Interviewer: The target is a helix-turn-helix transcriptional regulator from Bacillales.

Target sequence: MSNTMDMGTNKQSRLKSFLEERGIKQKWLSEKAGITQGWLSKIVNGSEPKVMDAQKIARALGTTVDELWPLEEEGEQ

Starting minibinder: SLLERIFRRGARDFVDMAENGMGEKKNLPELYELFVSIALRYAGGDFDELKREVRREFRRRGFSEFLAFTFLNFARMYRREAARERAEEERRAQ

This is the structural model for those sequences.
């Protein structure tokens, strides 16, 4: 049985699934968080955000950094 | 009041996300008023009571569970902000 803790390189990022499940437009999020669409796209696809950008994204979405980027937690993708 | 200002800001942010982030096109004034009224009613209470009320009201009105989850996320965030602002106000009064 394979180890379910073997996550990808994005440190168990849940941002992409969060947006997809809710149908949230990246353009709207980039404007609300005050970050560029290009940088947001990279973050959504696995780039590690800077702390301030992570905080801006979480606040815009009404959630927490821990919900979007959990520490060493089991991720479902 | 301080709480009312904070929760009206939360309502605006929630409705903006619902409308412009999630594509909700109906019920926007209703969503705004629900946020303000429920957040204020449960401001000093147990968050689990707020959760139950929101889930019941959203189910009754046929709103999606994702809108309910979003509502609850914003309510939790702005309850925390309200607590912080109240503590700061107390320090200034001393």
């Amino acid at each position: 049985m394979s180890n379910t803790m073997d996550m990808g390189t994005n440190k168990q990022s849940r941002l992409k699934s969060f947006l997809e499940e809710r149908g949230i437009k990246q353009k709207w999020l980039s404007e609300k968080a005050g970050i560029t669409q290009g940088w947001l796209s990279k973050i959504v696809n696995g780039s590690e955000p800077k702390v301030m950008d992570a905080q801006k994204i979480a606040r815009a979405l009404g959630t927490t950094v821990d919900e979007l980027w959990p520490l060493e937690e089991e991720g479902e993708q | 009041s301080l709480l009312e200002r904070i929760f009206r800001r939360g309502a605006r942010d929630f409705v903006d996300m619902a409308e412009n982030g999630m594509g909700e096109k109906k019920n926007l004034p209703e969503l705004y008023e629900l946020f303000v009224s429920i957040a204020l009613r449960y401001a000093g209470g147990d968050f689990d009571e707020l959760k139950r009320e929101v889930r019941r009201e959203f189910r009754r009105r046929g709103f999606s569970e994702f809108l309910a989850f979003t509502f609850l996320n914003f309510a939790r965030m702005y309850r925390r902000e309200a607590a912080r602002e109240r503590a700061e106000e107390e320090r200034r009064a001393q």

Designer: All structures and binding outcomes here are predictions from modelled complexes, not measurements.

Interviewer: The first step is Met22→Asn in the binder's helix 1, where methionine rests against target Arg22. Is it worth synthesizing for tighter binding?

Designer: No, it is predicted to bind worse. No reliable binding pose emerges, perhaps because short, polar asparagine cannot replace methionine's nonpolar contact.

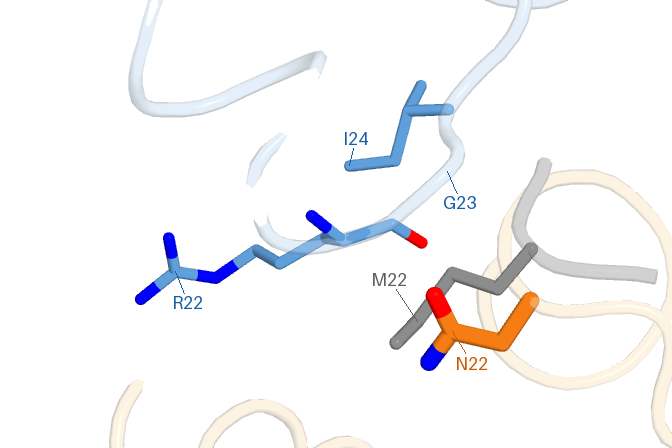
Met22→Asn, with the old side chain gray, the new one orange, and target Arg22, Gly23 and Ile24 blue. Each close-up shows one of several predicted models, with close polar atoms joined by dashes; the text counts only contacts that most of the models share.

Interviewer: Binder Met17, in helix 1, touches target Ile24, Trp28 and Leu61. How does Met17→Leu compare?

Designer: It is predicted to far outperform the start and becomes the template, the design that further mutations build on. Leucine keeps those partners, and binder Met22 gains target Ile24, although binder Glu81 loses its salt bridge to target Arg59. The less flexible leucine may seat this hydrophobic patch better.

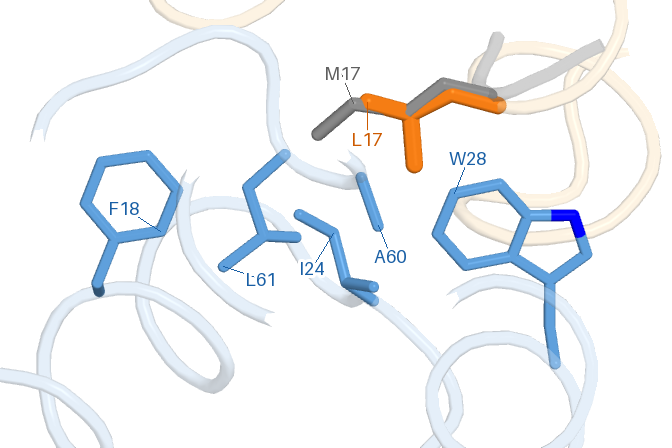
Met17→Leu beside target Ile24, Trp28 and Leu61.

Interviewer: Imagine Ala43→Pro, in a binder loop with no lasting target contact. How would affinity compare?

Designer: Predicted affinity is far lower. Proline makes no lasting contact either, so the interface doesn't explain it; its ring might strain the loop.

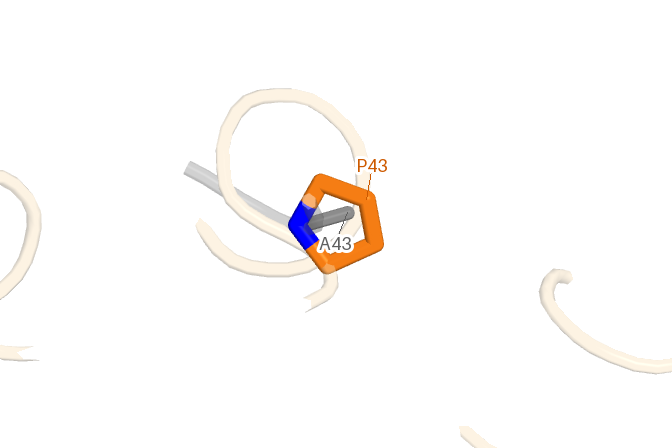
Ala43→Pro, with no target residue nearby.

Interviewer: Binder Arg86, in helix 4, also lacks a steady target partner. Is Arg86→Glu worth making?

Designer: No, binding is expected to weaken. Glutamate finds no partner either, leaving the loss unexplained by contacts.

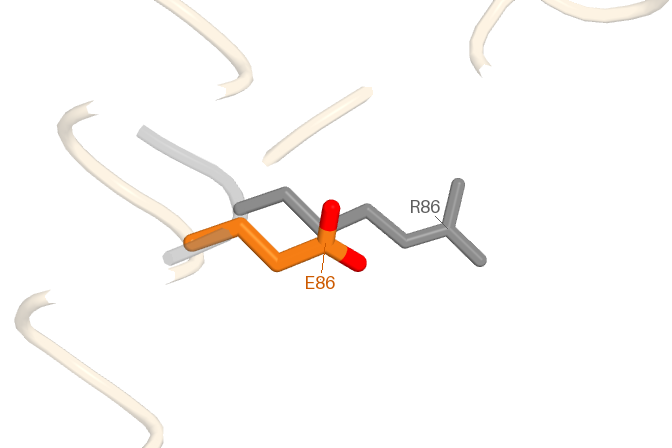
Arg86→Glu, with no target residue nearby.

Interviewer: Evaluate Phe66→Trp with Phe74→Asp in the binder's helix 4. Phe66 lies against target Glu21 and Arg22, and Phe74 against target Leu61 and Gly62.

Designer: The pair is predicted to fall far below the template, with no dependable pose. Placing a charge against Leu61 could be costly, but neither mutation is tested alone.

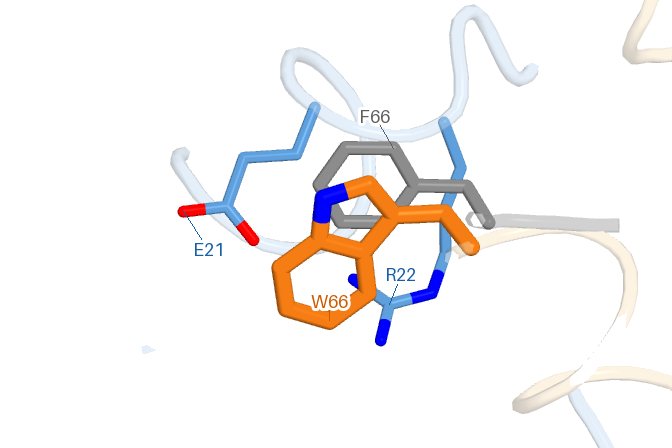
Phe66→Trp laid onto the template's pose, beside target Glu21 and Arg22.

Interviewer: Binder Asp16, in helix 1, touches and hydrogen-bonds to target Trp28 and forms a salt bridge with target Lys32. What would Asp16→Ala do to affinity?

Designer: Lower it sharply, according to the prediction. The binder's placement becomes uncertain, probably because a methyl group can supply neither polar interaction.

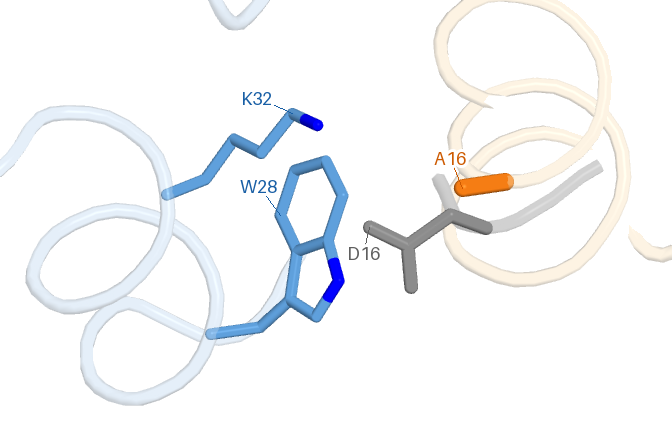
Asp16→Ala beside target Trp28 and Lys32.

Interviewer: In the binder's helix 4, Thr70 only grazes target Arg22, and Glu90 has no steady target contact. Is Thr70→Met with Glu90→Arg worth synthesizing?

Designer: Yes, predicted binding improves, and both enter the template. Met70 reaches target Phe18, Arg22, Ile24 and Leu61, while Arg90 stays unengaged. Binder Asp16 loses its packing against Trp28, as does Leu17 against Leu61. Methionine filling a hydrophobic patch is plausible, but the two mutations' effects cannot be separated.

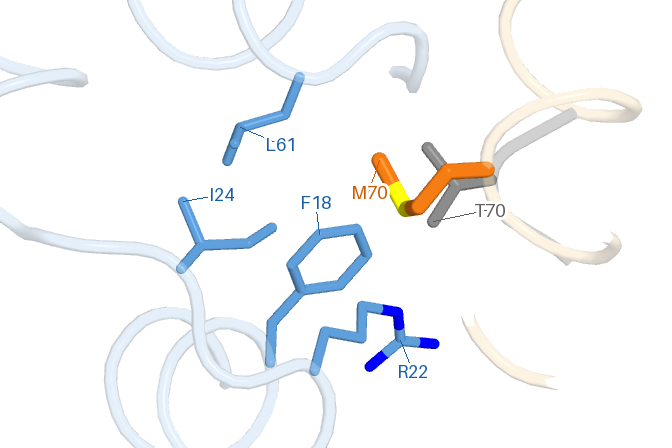
Thr70→Met among target Phe18, Arg22, Ile24 and Leu61.

Interviewer: How does Phe74→Val fare, replacing the binder ring that covers target Leu61 and Gly62?

Designer: It is expected to underperform the template by a wide margin. There is no convincing pose, suggesting that valine is too short to cover that surface, or suits the helix poorly.

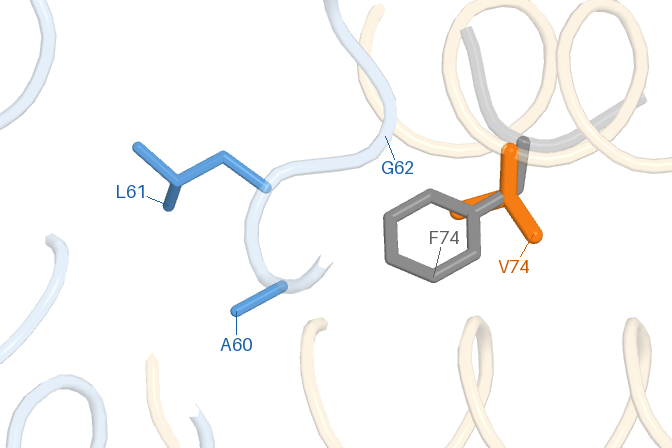
Phe74→Val laid onto the template's pose, beside target Ala60, Leu61 and Gly62.

Interviewer: Imagine only Phe66→Asp, removing the binder ring next to target Glu21 and Arg22. Where does affinity go?

Designer: It is predicted to rise, and this becomes the template. Asp66 still touches Arg22, and binder Phe69 now meets target Phe18 and Arg22. The smaller residue may let Phe69 settle in, and its charge may suit arginine, though no salt bridge appears.

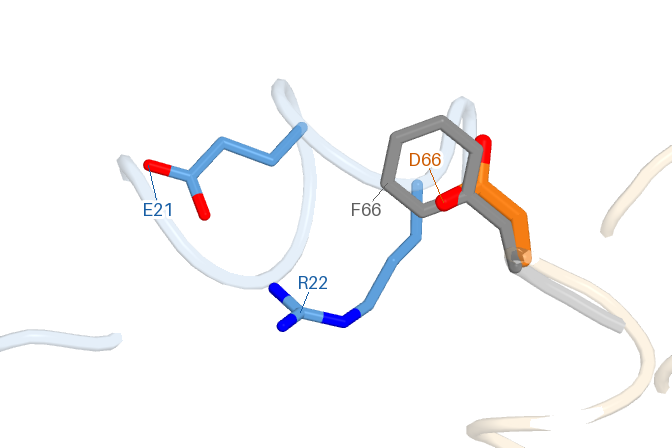
Phe66→Asp beside target Glu21 and Arg22.

Interviewer: Binder Gly21, in helix 1, makes a backbone-to-backbone hydrogen bond with target Lys25. Is Gly21→Thr worth making?

Designer: No, computed binding is far worse. The binder has no clear pose; a side chain here probably obstructs the close approach of the backbones.

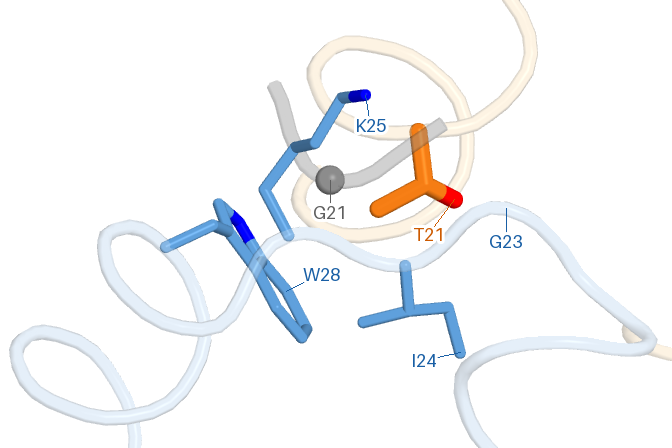
Gly21→Thr beside target Gly23, Ile24, Lys25 and Trp28.

Interviewer: Evaluate Gly21→Ile, at that same backbone contact with target Lys25.

Designer: It is predicted to trail the template badly, again without a trustworthy pose. Polar and nonpolar replacements both fail, which points to size or backbone geometry.

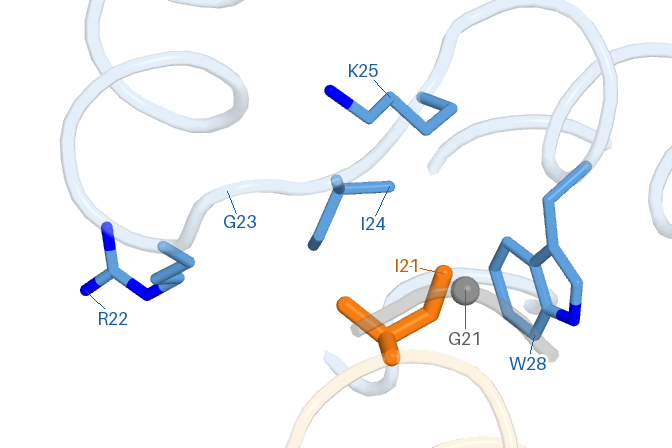
Gly21→Ile beside target Gly23, Ile24, Lys25 and Trp28.

Interviewer: Binder Phe69, in helix 4, leans on target Phe18 and Arg22. How would affinity compare with Phe69→Trp?

Designer: Modelled affinity is lower. Tryptophan holds no steady contact, and binder Asp66 loses Arg22. The larger ring may not fit the space.

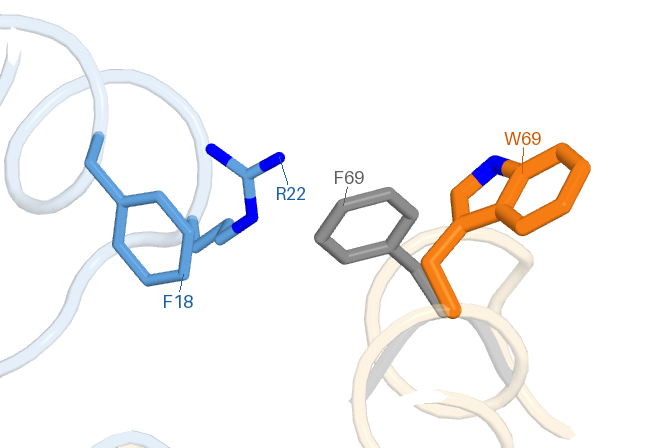
Phe69→Trp beside target Phe18 and Arg22.

Interviewer: Is Gly21→Leu with Met70→Tyr worth synthesizing? Binder Gly21 bonds to target Lys25, while Met70 now touches target Phe18, Ile24 and Leu61.

Designer: No, it is predicted to bind far worse, and its placement is unresolved. Losing glycine could be enough, given the earlier steps, so tyrosine's own effect is unknown.

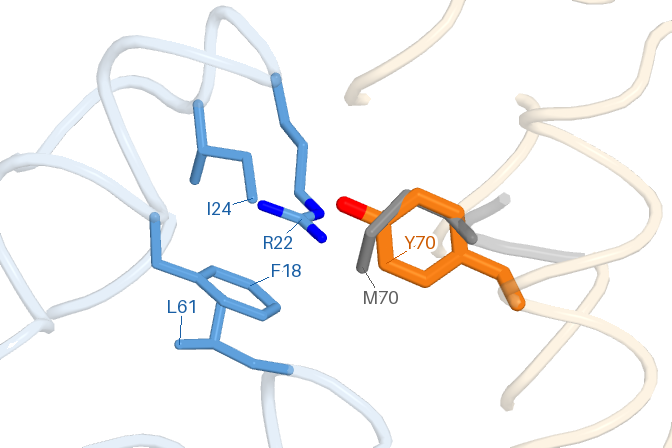
Met70→Tyr among target Phe18, Arg22, Ile24 and Leu61.

Interviewer: Assess Glu49→Ala in the binder's helix 3, where glutamate has no stable target contact.

Designer: It is expected to match the template, which stays unchanged. Alanine doesn't engage the target either, so this side chain probably matters little.

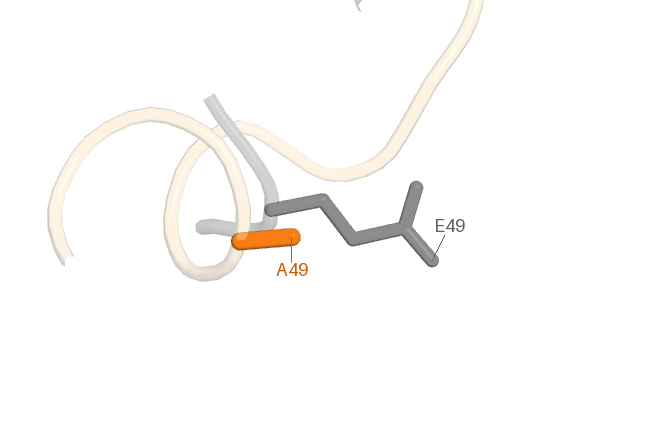
Glu49→Ala, with no target residue nearby.

Interviewer: Binder Leu17 now touches target Ile24 and Trp28. Imagine the reversal, Leu17→Met. What happens to affinity?

Designer: Predicted affinity is roughly unchanged, and leucine stays. Methionine keeps only Trp28, and binder Met22 loses Ile24. Leucine's earlier advantage seems to depend on context; perhaps the newer helix 4 contacts now compensate.

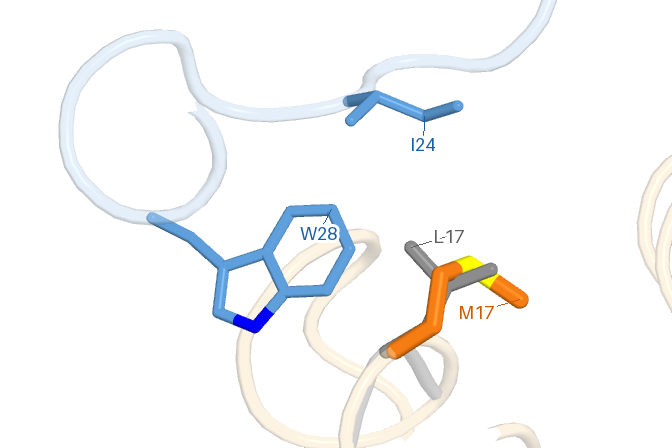
Leu17→Met beside target Ile24 and Trp28.

Interviewer: Binder Asp16 still has its hydrogen bond to target Trp28 and salt bridge to Lys32. Is Asp16→Trp worth making?

Designer: No, the prediction is weaker binding. Tryptophan lies against both residues but makes neither bond, so packing apparently cannot fully replace the carboxylate.

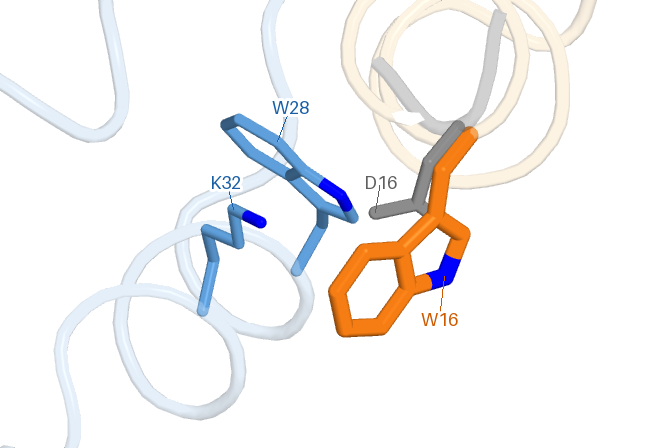
Asp16→Trp beside target Trp28 and Lys32.

Interviewer: Evaluate Asp13→Leu with Met77→His. Binder Asp13, in helix 1, forms a salt bridge with target Lys32; Met77, in helix 4, contacts target Arg59 and Gly62.

Designer: The pair is predicted to do far worse than the template. Leu13 has no steady contact, and His77 keeps only Gly62. Either loss could matter, and their shares are unknown.

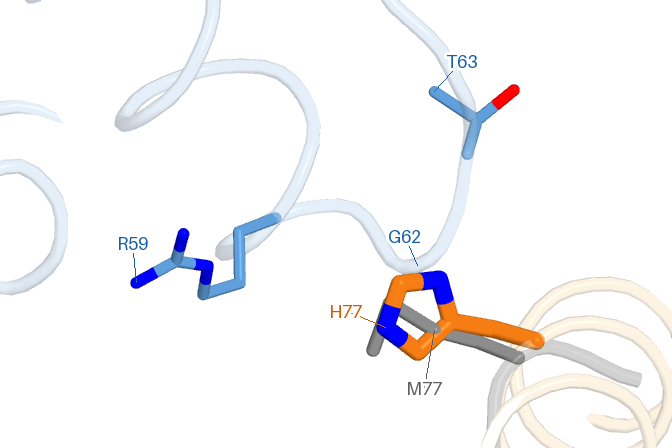
Met77→His beside target Arg59, Gly62 and Thr63.

Interviewer: Which design is best overall?

Designer: The one carrying Met17→Leu, Phe66→Asp, Thr70→Met and Glu90→Arg. It has a confidently modelled interface and is predicted to bind far better than the start.

Its sequence: SLLERIFRRGARDFVDLAENGMGEKKNLPELYELFVSIALRYAGGDFDELKREVRREFRRRGFSEDLAFMFLNFARMYRREAARERAEERRRAQ

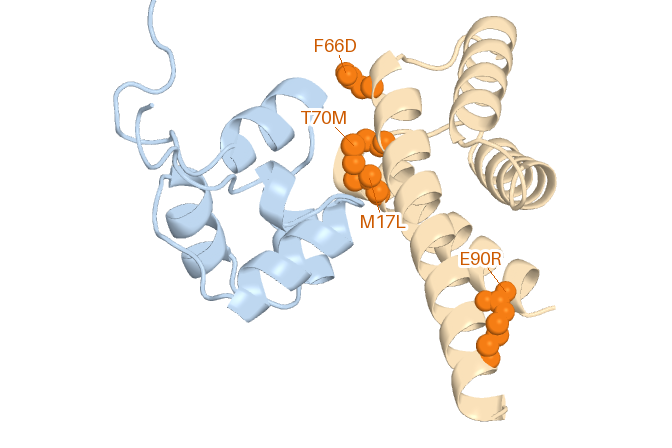
The whole final complex, with the target pale blue, the binder pale orange and the side chains that differ from the start as orange spheres.

Interviewer: What does this target want from a binder?

Designer: On the binder's helix 1, the predictions favor Gly21 for the backbone bond to target Lys25, and Asp16 for target Trp28 and Lys32. Binder Asp13 also pairs with Lys32, though it is never changed alone. Leucine or methionine at 17 and methionine at 22 supply nonpolar contact around target Arg22, Ile24 and Trp28.

On helix 4, they favor a small aspartate at 66 beside target Arg22, phenylalanine at 69 against target Phe18 and Arg22, and phenylalanine at 74 over target Leu61 and Gly62. Binder Met70 and Met77 extend this nonpolar face, though their evidence comes from paired mutations.

The predictions argue against adding a bulky or branched side chain at 21, removing the acid at 16, putting a short polar residue at 22, enlarging the ring at 69 or shrinking the residue at 74. Away from the interface, they also disfavor proline at 43 and glutamate at 86.